Minibinder edits against a Camelimonas lactis tail assembly chaperone-like protein

A phenylalanine, the only one in the target sequence, sits on a helix in the binding site, in the company of methionines, leucines and alanines. The target is the tail assembly chaperone E/41/14-like protein from Camelimonas lactis, and the binder is a 70-residue helical minibinder. All structures and binding changes here are computed predictions, not experimental observations.

Target sequence: MNSVTLSKPVTVSGQTYTTLTLREPKARDLLAGDHVTGETRKSYALMASLCDVELAVIEELALPDLQAVSEAFAAAMGNGQPPAGAGASQ

Starting binder: NEIAEIFAGLFRLRAQLAAMKKNDKKMKKKIKKPYKKYKKQVKKLKKQGGYEIQIKFLESLLKSVEKRLN

The two are predicted to dock like this:
């Protein structure tokens, strides 16, 4: 399950979020953290990328909601790209 | 799913380390054992091939946990 209903909605830039839906990861999502310092903030940037929201949305989550989003993120990462065969071309 | 379990576990360990008091050696010892287990699992997955995106992020997450343990 890749959707999280927030126990405490967050409002960022005039937009209120009550549910976050995480898609499966793509290679470009790793780039979300390139301009962010700190391993914790990089992990939040990746979560935000999978939710298609601003980083601030993740930063403003109540801690129980952050935990739920982290679990949904973990599930999405587990359902992502299937194993490439050993010795993939090029 | 093994990848999902490793991610969830490492996030949980990092949260525990962030919540602990500075220099809580007892808590660090409790976290070190599962940290080493996840590190071994990531190494095994890396040798199998595939999941390159997930493994790169898992390695970064492992480093963030390791810094707080040491």

At the start, binder helix 1 sets Phe7 and Phe11 against target Phe73, while helix 3 sets Phe57 among target Leu30, Leu46, Phe73 and Met77. Binder Arg14 and Ser60 hydrogen-bond to target Ser43 and Glu39, respectively. Each round edits the running best, initially this design.

Round 1. R14Q in helix 1 and K63R in helix 3 are predicted to be tolerated, ranking about level with the start. Binder Arg14 rests on target Thr40 and hydrogen-bonds to Ser43, whereas Gln14 only grazes them. Binder Arg63 just reaches target Glu39. The Arg14 contacts appear dispensable, but neither edit is kept.

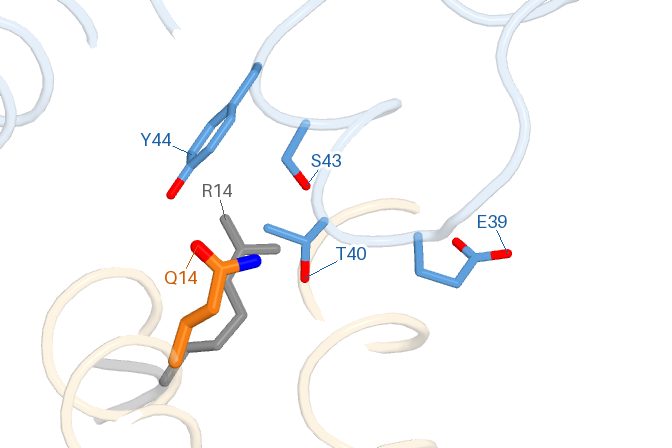
R14Q near target Thr40 and Ser43, with the old side chain gray, the new one orange and target residues blue. In every panel, a dashed line is a polar contact in that particular model; the text goes by what most predictions agree on, which may be fewer bonds.

Round 2. N1D, I3T and F11M make the design less likely to bind, by the model. Beforehand, binder Asn1 and Ile3 meet target Gly78, and Phe11 lies against target Met47, Ser70 and Phe73. The variant cannot be placed reliably, so weaker nonpolar packing along helix 1 is only a guess at the cause. The edits are dropped.

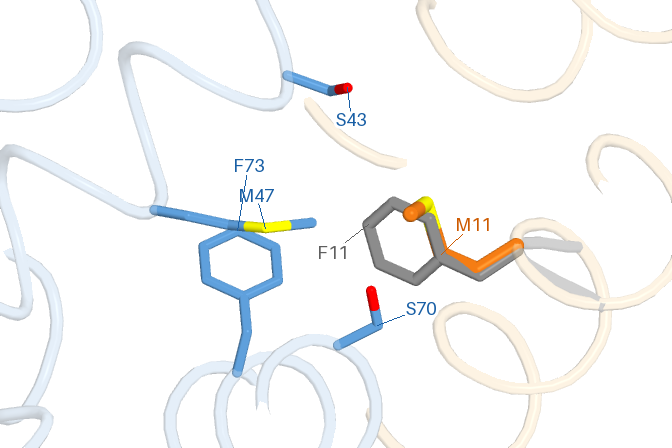
F11M, laid onto the earlier design's pose, near target Met47, Ser70 and Phe73.

Round 3. With A4R, R14Q, S60I and L61V, the design ranks far better and becomes the running best. Binder position 60 trades a hydrogen bond to target Glu39 for packing against Lys42 and Leu46, whose hydrocarbon portions suit isoleucine. Binder Arg4 settles on target Ala74 and Ala75, which alanine hardly reached. Target Ser43 hydrogen-bonds to the new Gln14 and is brushed by Val61. Added packing plausibly drives the gain, though no edit is isolated.

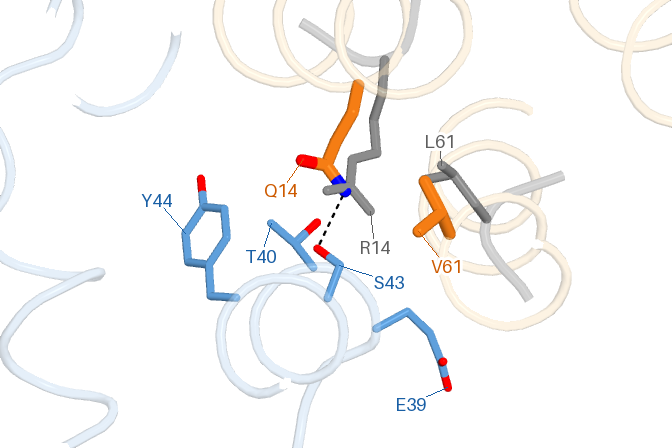
R14Q and L61V near target Glu39, Thr40, Ser43 and Tyr44.

Round 4. R4Q and I60V leave the ranking about the same and are not adopted. Binder Gln4 covers target Ala74 and Ala75 as arginine does, and Val60 keeps target Lys42 and Leu46 while adding Ser43. This suggests that position 4 needs no positive charge and that position 60 accepts either branched side chain.

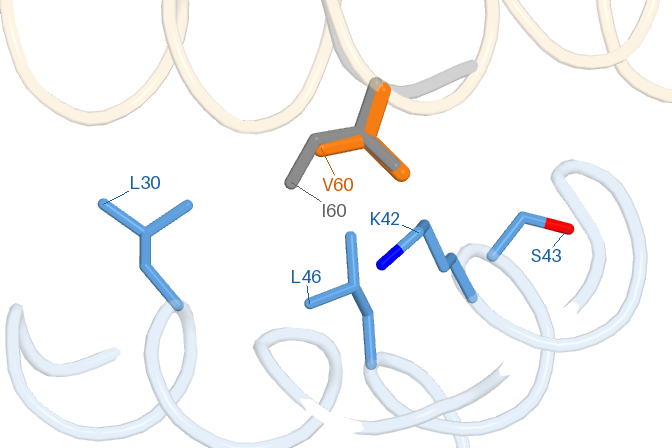
I60V near target Lys42, Ser43 and Leu46.

Round 5. G50N and S64Y are predicted to be damaging. On binder helix 3, Ser64 touches only target Glu39, while Tyr64 spreads onto Lys42 and Ser43 too. Binder Ile60 meanwhile loses target Lys42 and Leu46, so the ring may be crowding out a useful neighbor. Asn50, in the binder loop, makes only a glancing contact. Both edits are discarded.

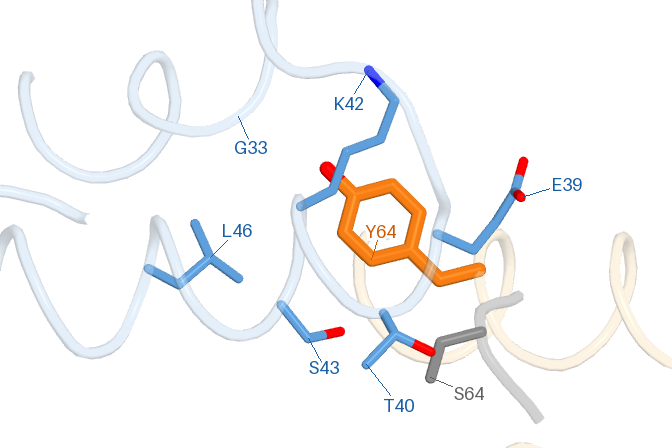
S64Y near target Glu39, Lys42, Ser43 and Leu46.

Round 6. The variant with N1S and K67S is more likely to bind, by the model, and both edits carry forward. At the binder's N terminus, Ser1 gives up asparagine's hydrogen bond to the backbone of target Gly78. On helix 3, Ser67 meets target Glu39 as lysine did. These contacts do not explain the gain.

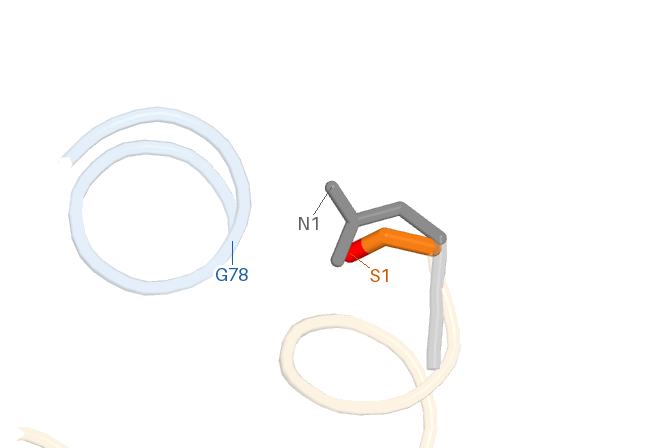
N1S beside target Gly78.

Round 7. Y51L with S64Y ranks worse, and the running best stands. The binder shifts, and its loop position 51 moves from target Pro83 to Gln81 and Pro82. Binder Tyr64 again covers target Glu39, Lys42 and Ser43, and Ile60 again loses target Lys42 and Leu46. The repeat points toward the tyrosine, although it is never tried alone.

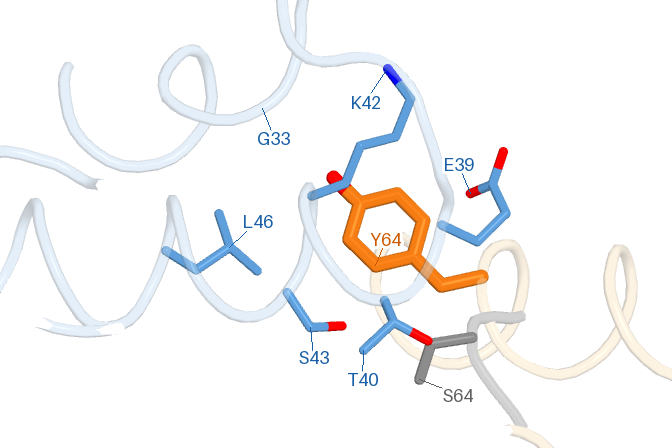
S64Y with target Glu39, Thr40, Lys42, Ser43 and Leu46.

Round 8. F7P and I60K are predicted to be severely damaging and are rejected. In the running best, binder Phe7 lies on target Phe73, Ala74 and Met77, and Ile60 on target Lys42 and Leu46. No dependable placement emerges for the variant. Proline removes the aromatic ring and may distort helix 1, while lysine would bring a like charge beside target Lys42.

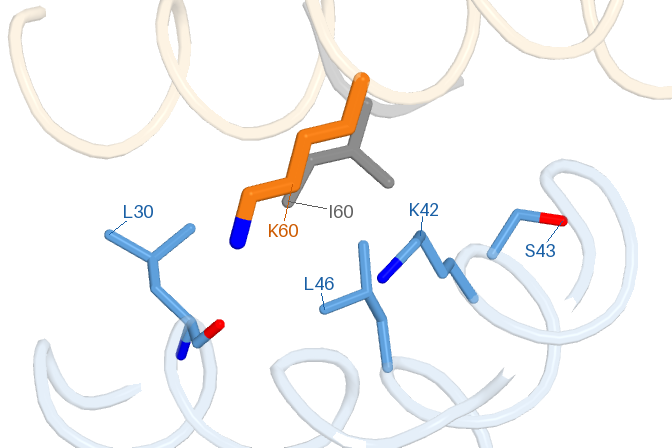
I60K, laid onto the earlier design's pose, near target Lys42, Ser43 and Leu46.

Round 9. After G50W, Y51M and I60L, the binder is predicted to bind much more weakly. Its Trp50 lies along target Gln81, Pro82 and Pro83, a stretch glycine only skimmed, but Met51 loses tyrosine's contact with target Pro83. Binder Leu60 keeps target Leu46 and lets go of Lys42. Lost loop flexibility or a poorer fit at position 60 could be responsible. None is kept.

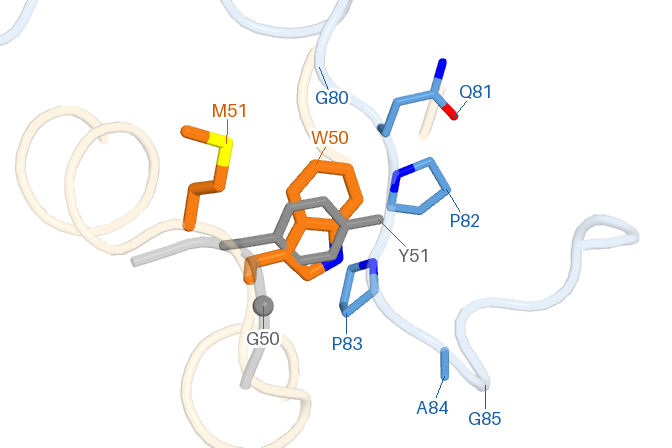
G50W and Y51M along target Gln81, Pro82 and Pro83.

Round 10. A18V and F57M are predicted to be advantageous, giving a new running best. On binder helix 3, Met57 retains target Asp29, Leu30, Leu46 and Met77 but no longer reaches Phe73. Its flexible nonpolar chain may let the helix seat better, as binder Ile53, Gln54 and Arg68 all gain contacts. Val18 on helix 1 newly brushes target Thr40 and may also contribute.

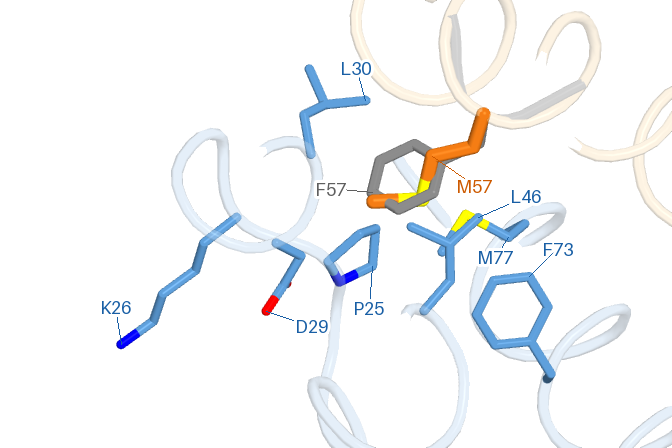
F57M among target Asp29, Leu30, Leu46, Phe73 and Met77.

Round 11. I53L, Q54E and R68L, all in helix 3, rank better and are kept. Binder Leu53 adds target Pro25 to the Lys26, Ala27 and Leu30 that isoleucine covered. Binder Glu54 stays against target Met77 but, lacking glutamine's donor group, loses the backbone hydrogen bond. Target Thr40 loses its hydrogen bond from binder position 68 and gains one from Ser64. Broader packing may outweigh the polar losses.

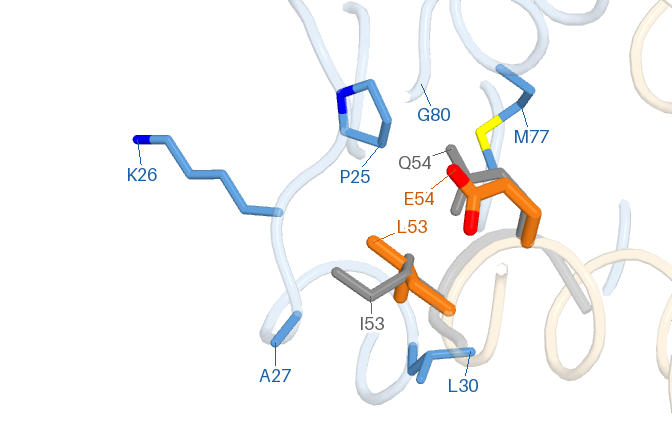
I53L and Q54E near target Pro25, Lys26, Ala27, Leu30 and Met77.

Round 12. F7Y, F11K, V18W and M57K make binding far less likely, by the model, and are all dropped. The variant has no trustworthy docked position. Binder Phe7 and Phe11 otherwise share target Phe73, and Met57 sits among target Leu30, Leu46 and Met77. Burying lysines there is probably costly, though the added hydroxyl at 7 and bulk at 18 may matter too.

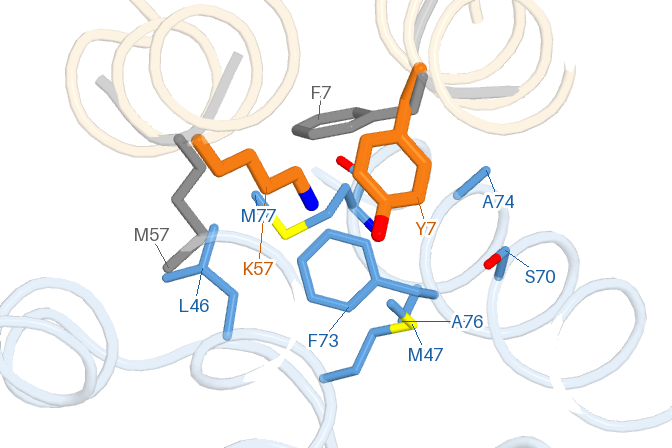
M57K and F7Y, laid onto the earlier design's pose, near target Leu46, Phe73 and Met77.

Round 13. With S1G and K56M, the design is predicted to bind more weakly and is set aside. Binder Ser1, which by now hydrogen-bonds to the backbone of target Gly78, becomes a glycine with no lasting contact. Binder Met56 rests on target Leu30 as lysine does, while Lys63 loses target Glu39. A looser N terminus is one possible cause.

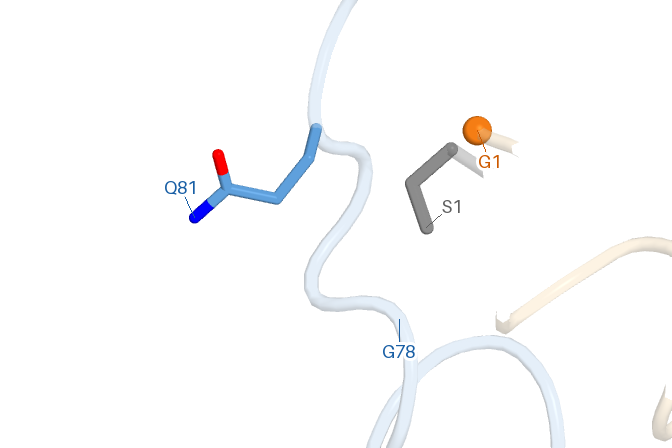
S1G near target Gly78 and Gln81.

Round 14. R4F and F7Q rank far worse, so neither stays. Both helix 1 positions keep their target partners: Ala74 and Ala75 for position 4, and Phe73, Ala74 and Met77 for position 7. The likely problem is chemical, since a polar amide now faces a nonpolar patch with little to satisfy its hydrogen bonds. A cost from binder Phe4 cannot be excluded.

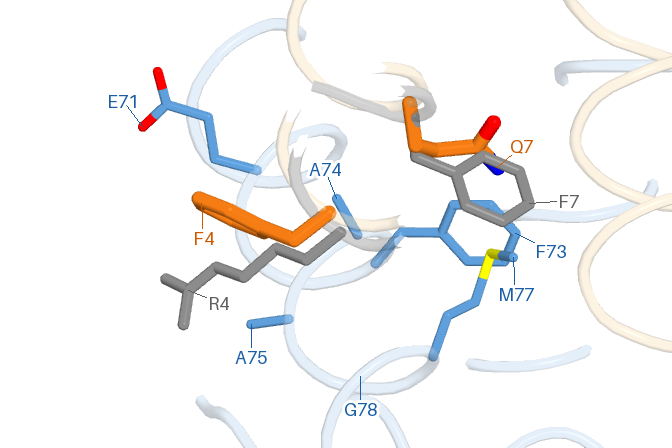
R4F and F7Q near target Phe73, Ala74, Ala75 and Met77.

Round 15. The pair I3Y and F11M is predicted to be strongly damaging and is discarded. Binder Ile3 lies against target Met77 and Gly78, whereas Tyr3 finds no stable partner. Binder Met11 touches target Met47 and Ser70 but loses Phe73. Together with round 2, this suggests that Ile3, the ring of Phe11, or both are important, since each round changes the two together.

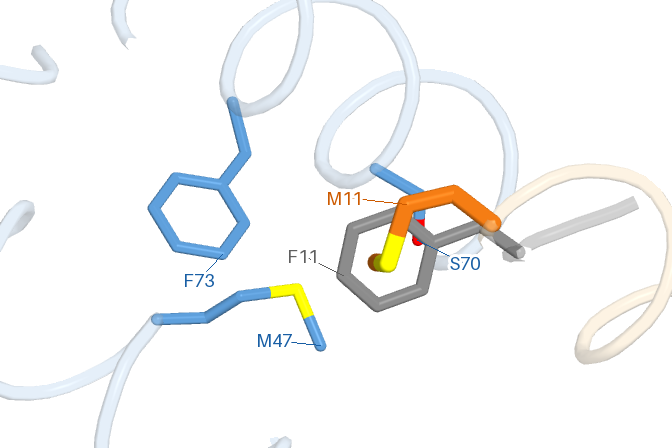
F11M near target Met47, Ser70 and Phe73.

Round 16. R4S and Q14D yield a binder predicted to bind far more weakly, leaving the running best unchanged. Binder Ser4 hydrogen-bonds to the backbone of target Ala74 but forfeits arginine's packing over Ala74 and Ala75. Binder Asp14 loses glutamine's hydrogen bond to target Ser43. Both replacements may be too short, and aspartate also puts negative charge near target Glu39.

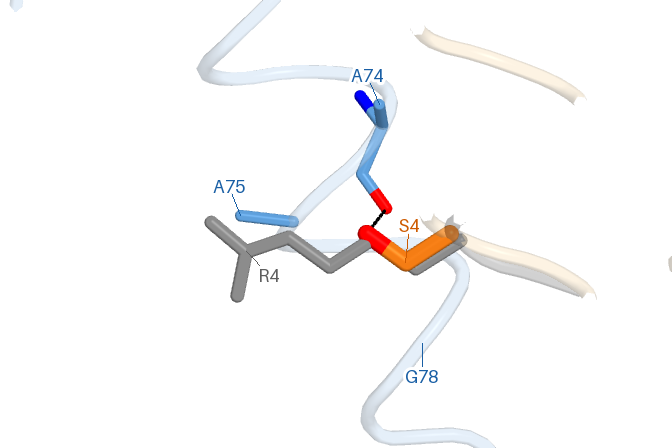
R4S near target Ala74, Ala75 and Gly78.

Round 17. With A15I and I55V, the design is predicted to bind more tightly and becomes the running best. On binder helix 1, Ala15 touches only target Gln67, while Ile15 also reaches Leu66. Binder position 55 makes no sustained target contact before or after. The added nonpolar contact is thus the likelier explanation, although the edits are not separated.

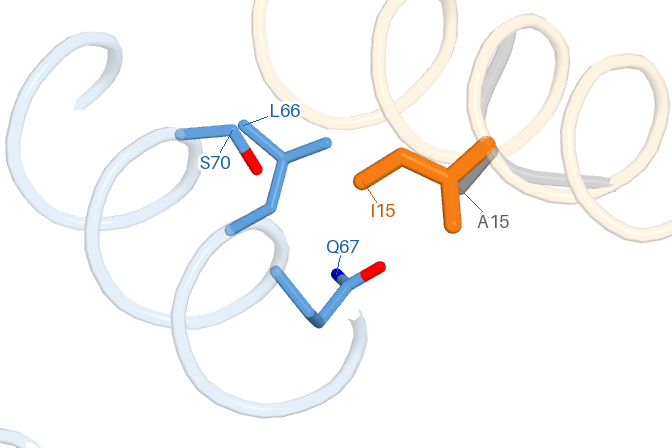
A15I near target Leu66, Gln67 and Ser70.

Round 18. S1Q and L68Y rank worse and are not retained. Binder Gln1 keeps serine's hydrogen bond to the backbone of target Gly78, and Tyr68, like leucine, merely skims target Thr40. The contacts offer no clear reason for the decline.

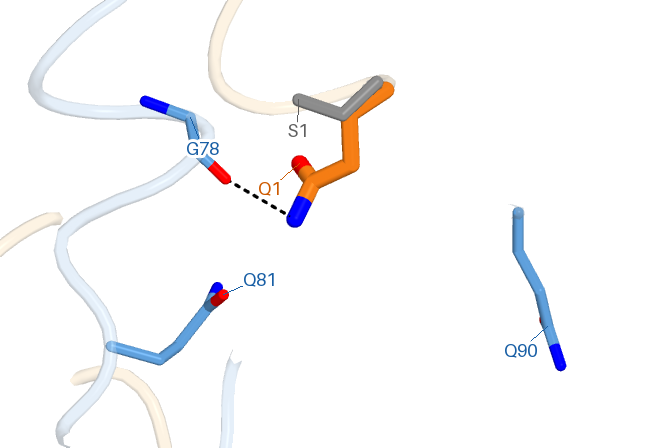
S1Q near target Gly78, Gln81 and Gln90.

The overall best is the design from round 17, which ranks far better than the start and has a confidently predicted interface. It carries N1S, A4R, R14Q, A15I, A18V, I53L, Q54E, I55V, F57M, S60I, L61V, K67S and R68L.

Final binder: SEIREIFAGLFRLQIQLVAMKKNDKKMKKKIKKPYKKYKKQVKKLKKQGGYELEVKMLEIVLKSVESLLN

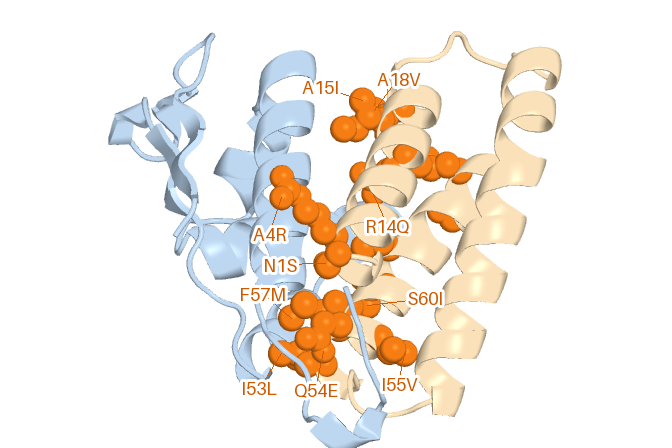
The whole final complex, with the target pale blue, the binder pale orange and side chains that differ from the start as orange spheres.

The predictions favor a nonpolar face built from two binder helices, although every preference is inferred from grouped edits. On helix 1, they favor phenylalanines at 7 and 11 around target Phe73, flanked by isoleucines at 3, against target Met77, and at 15, against target Leu66. Position 4 suits arginine or glutamine, long enough to lie across target Ala74 and Ala75. On helix 3, they favor leucine at 53 near target Pro25 and Leu30, methionine at 57 among target Leu30, Leu46 and Met77, and isoleucine or valine at 60 against target Lys42 and Leu46.

At the edges, the predictions favor neutral hydrogen-bonding side chains: binder Gln14 for target Ser43, Ser64 for target Thr40, and Ser1 for the backbone of target Gly78. They disfavor designs with lysine at binder positions 11, 57 or 60, proline or glutamine at 7, shortened side chains at both 4 and 14, or a tyrosine at 64, whose extra contacts appear to come at the expense of Ile60.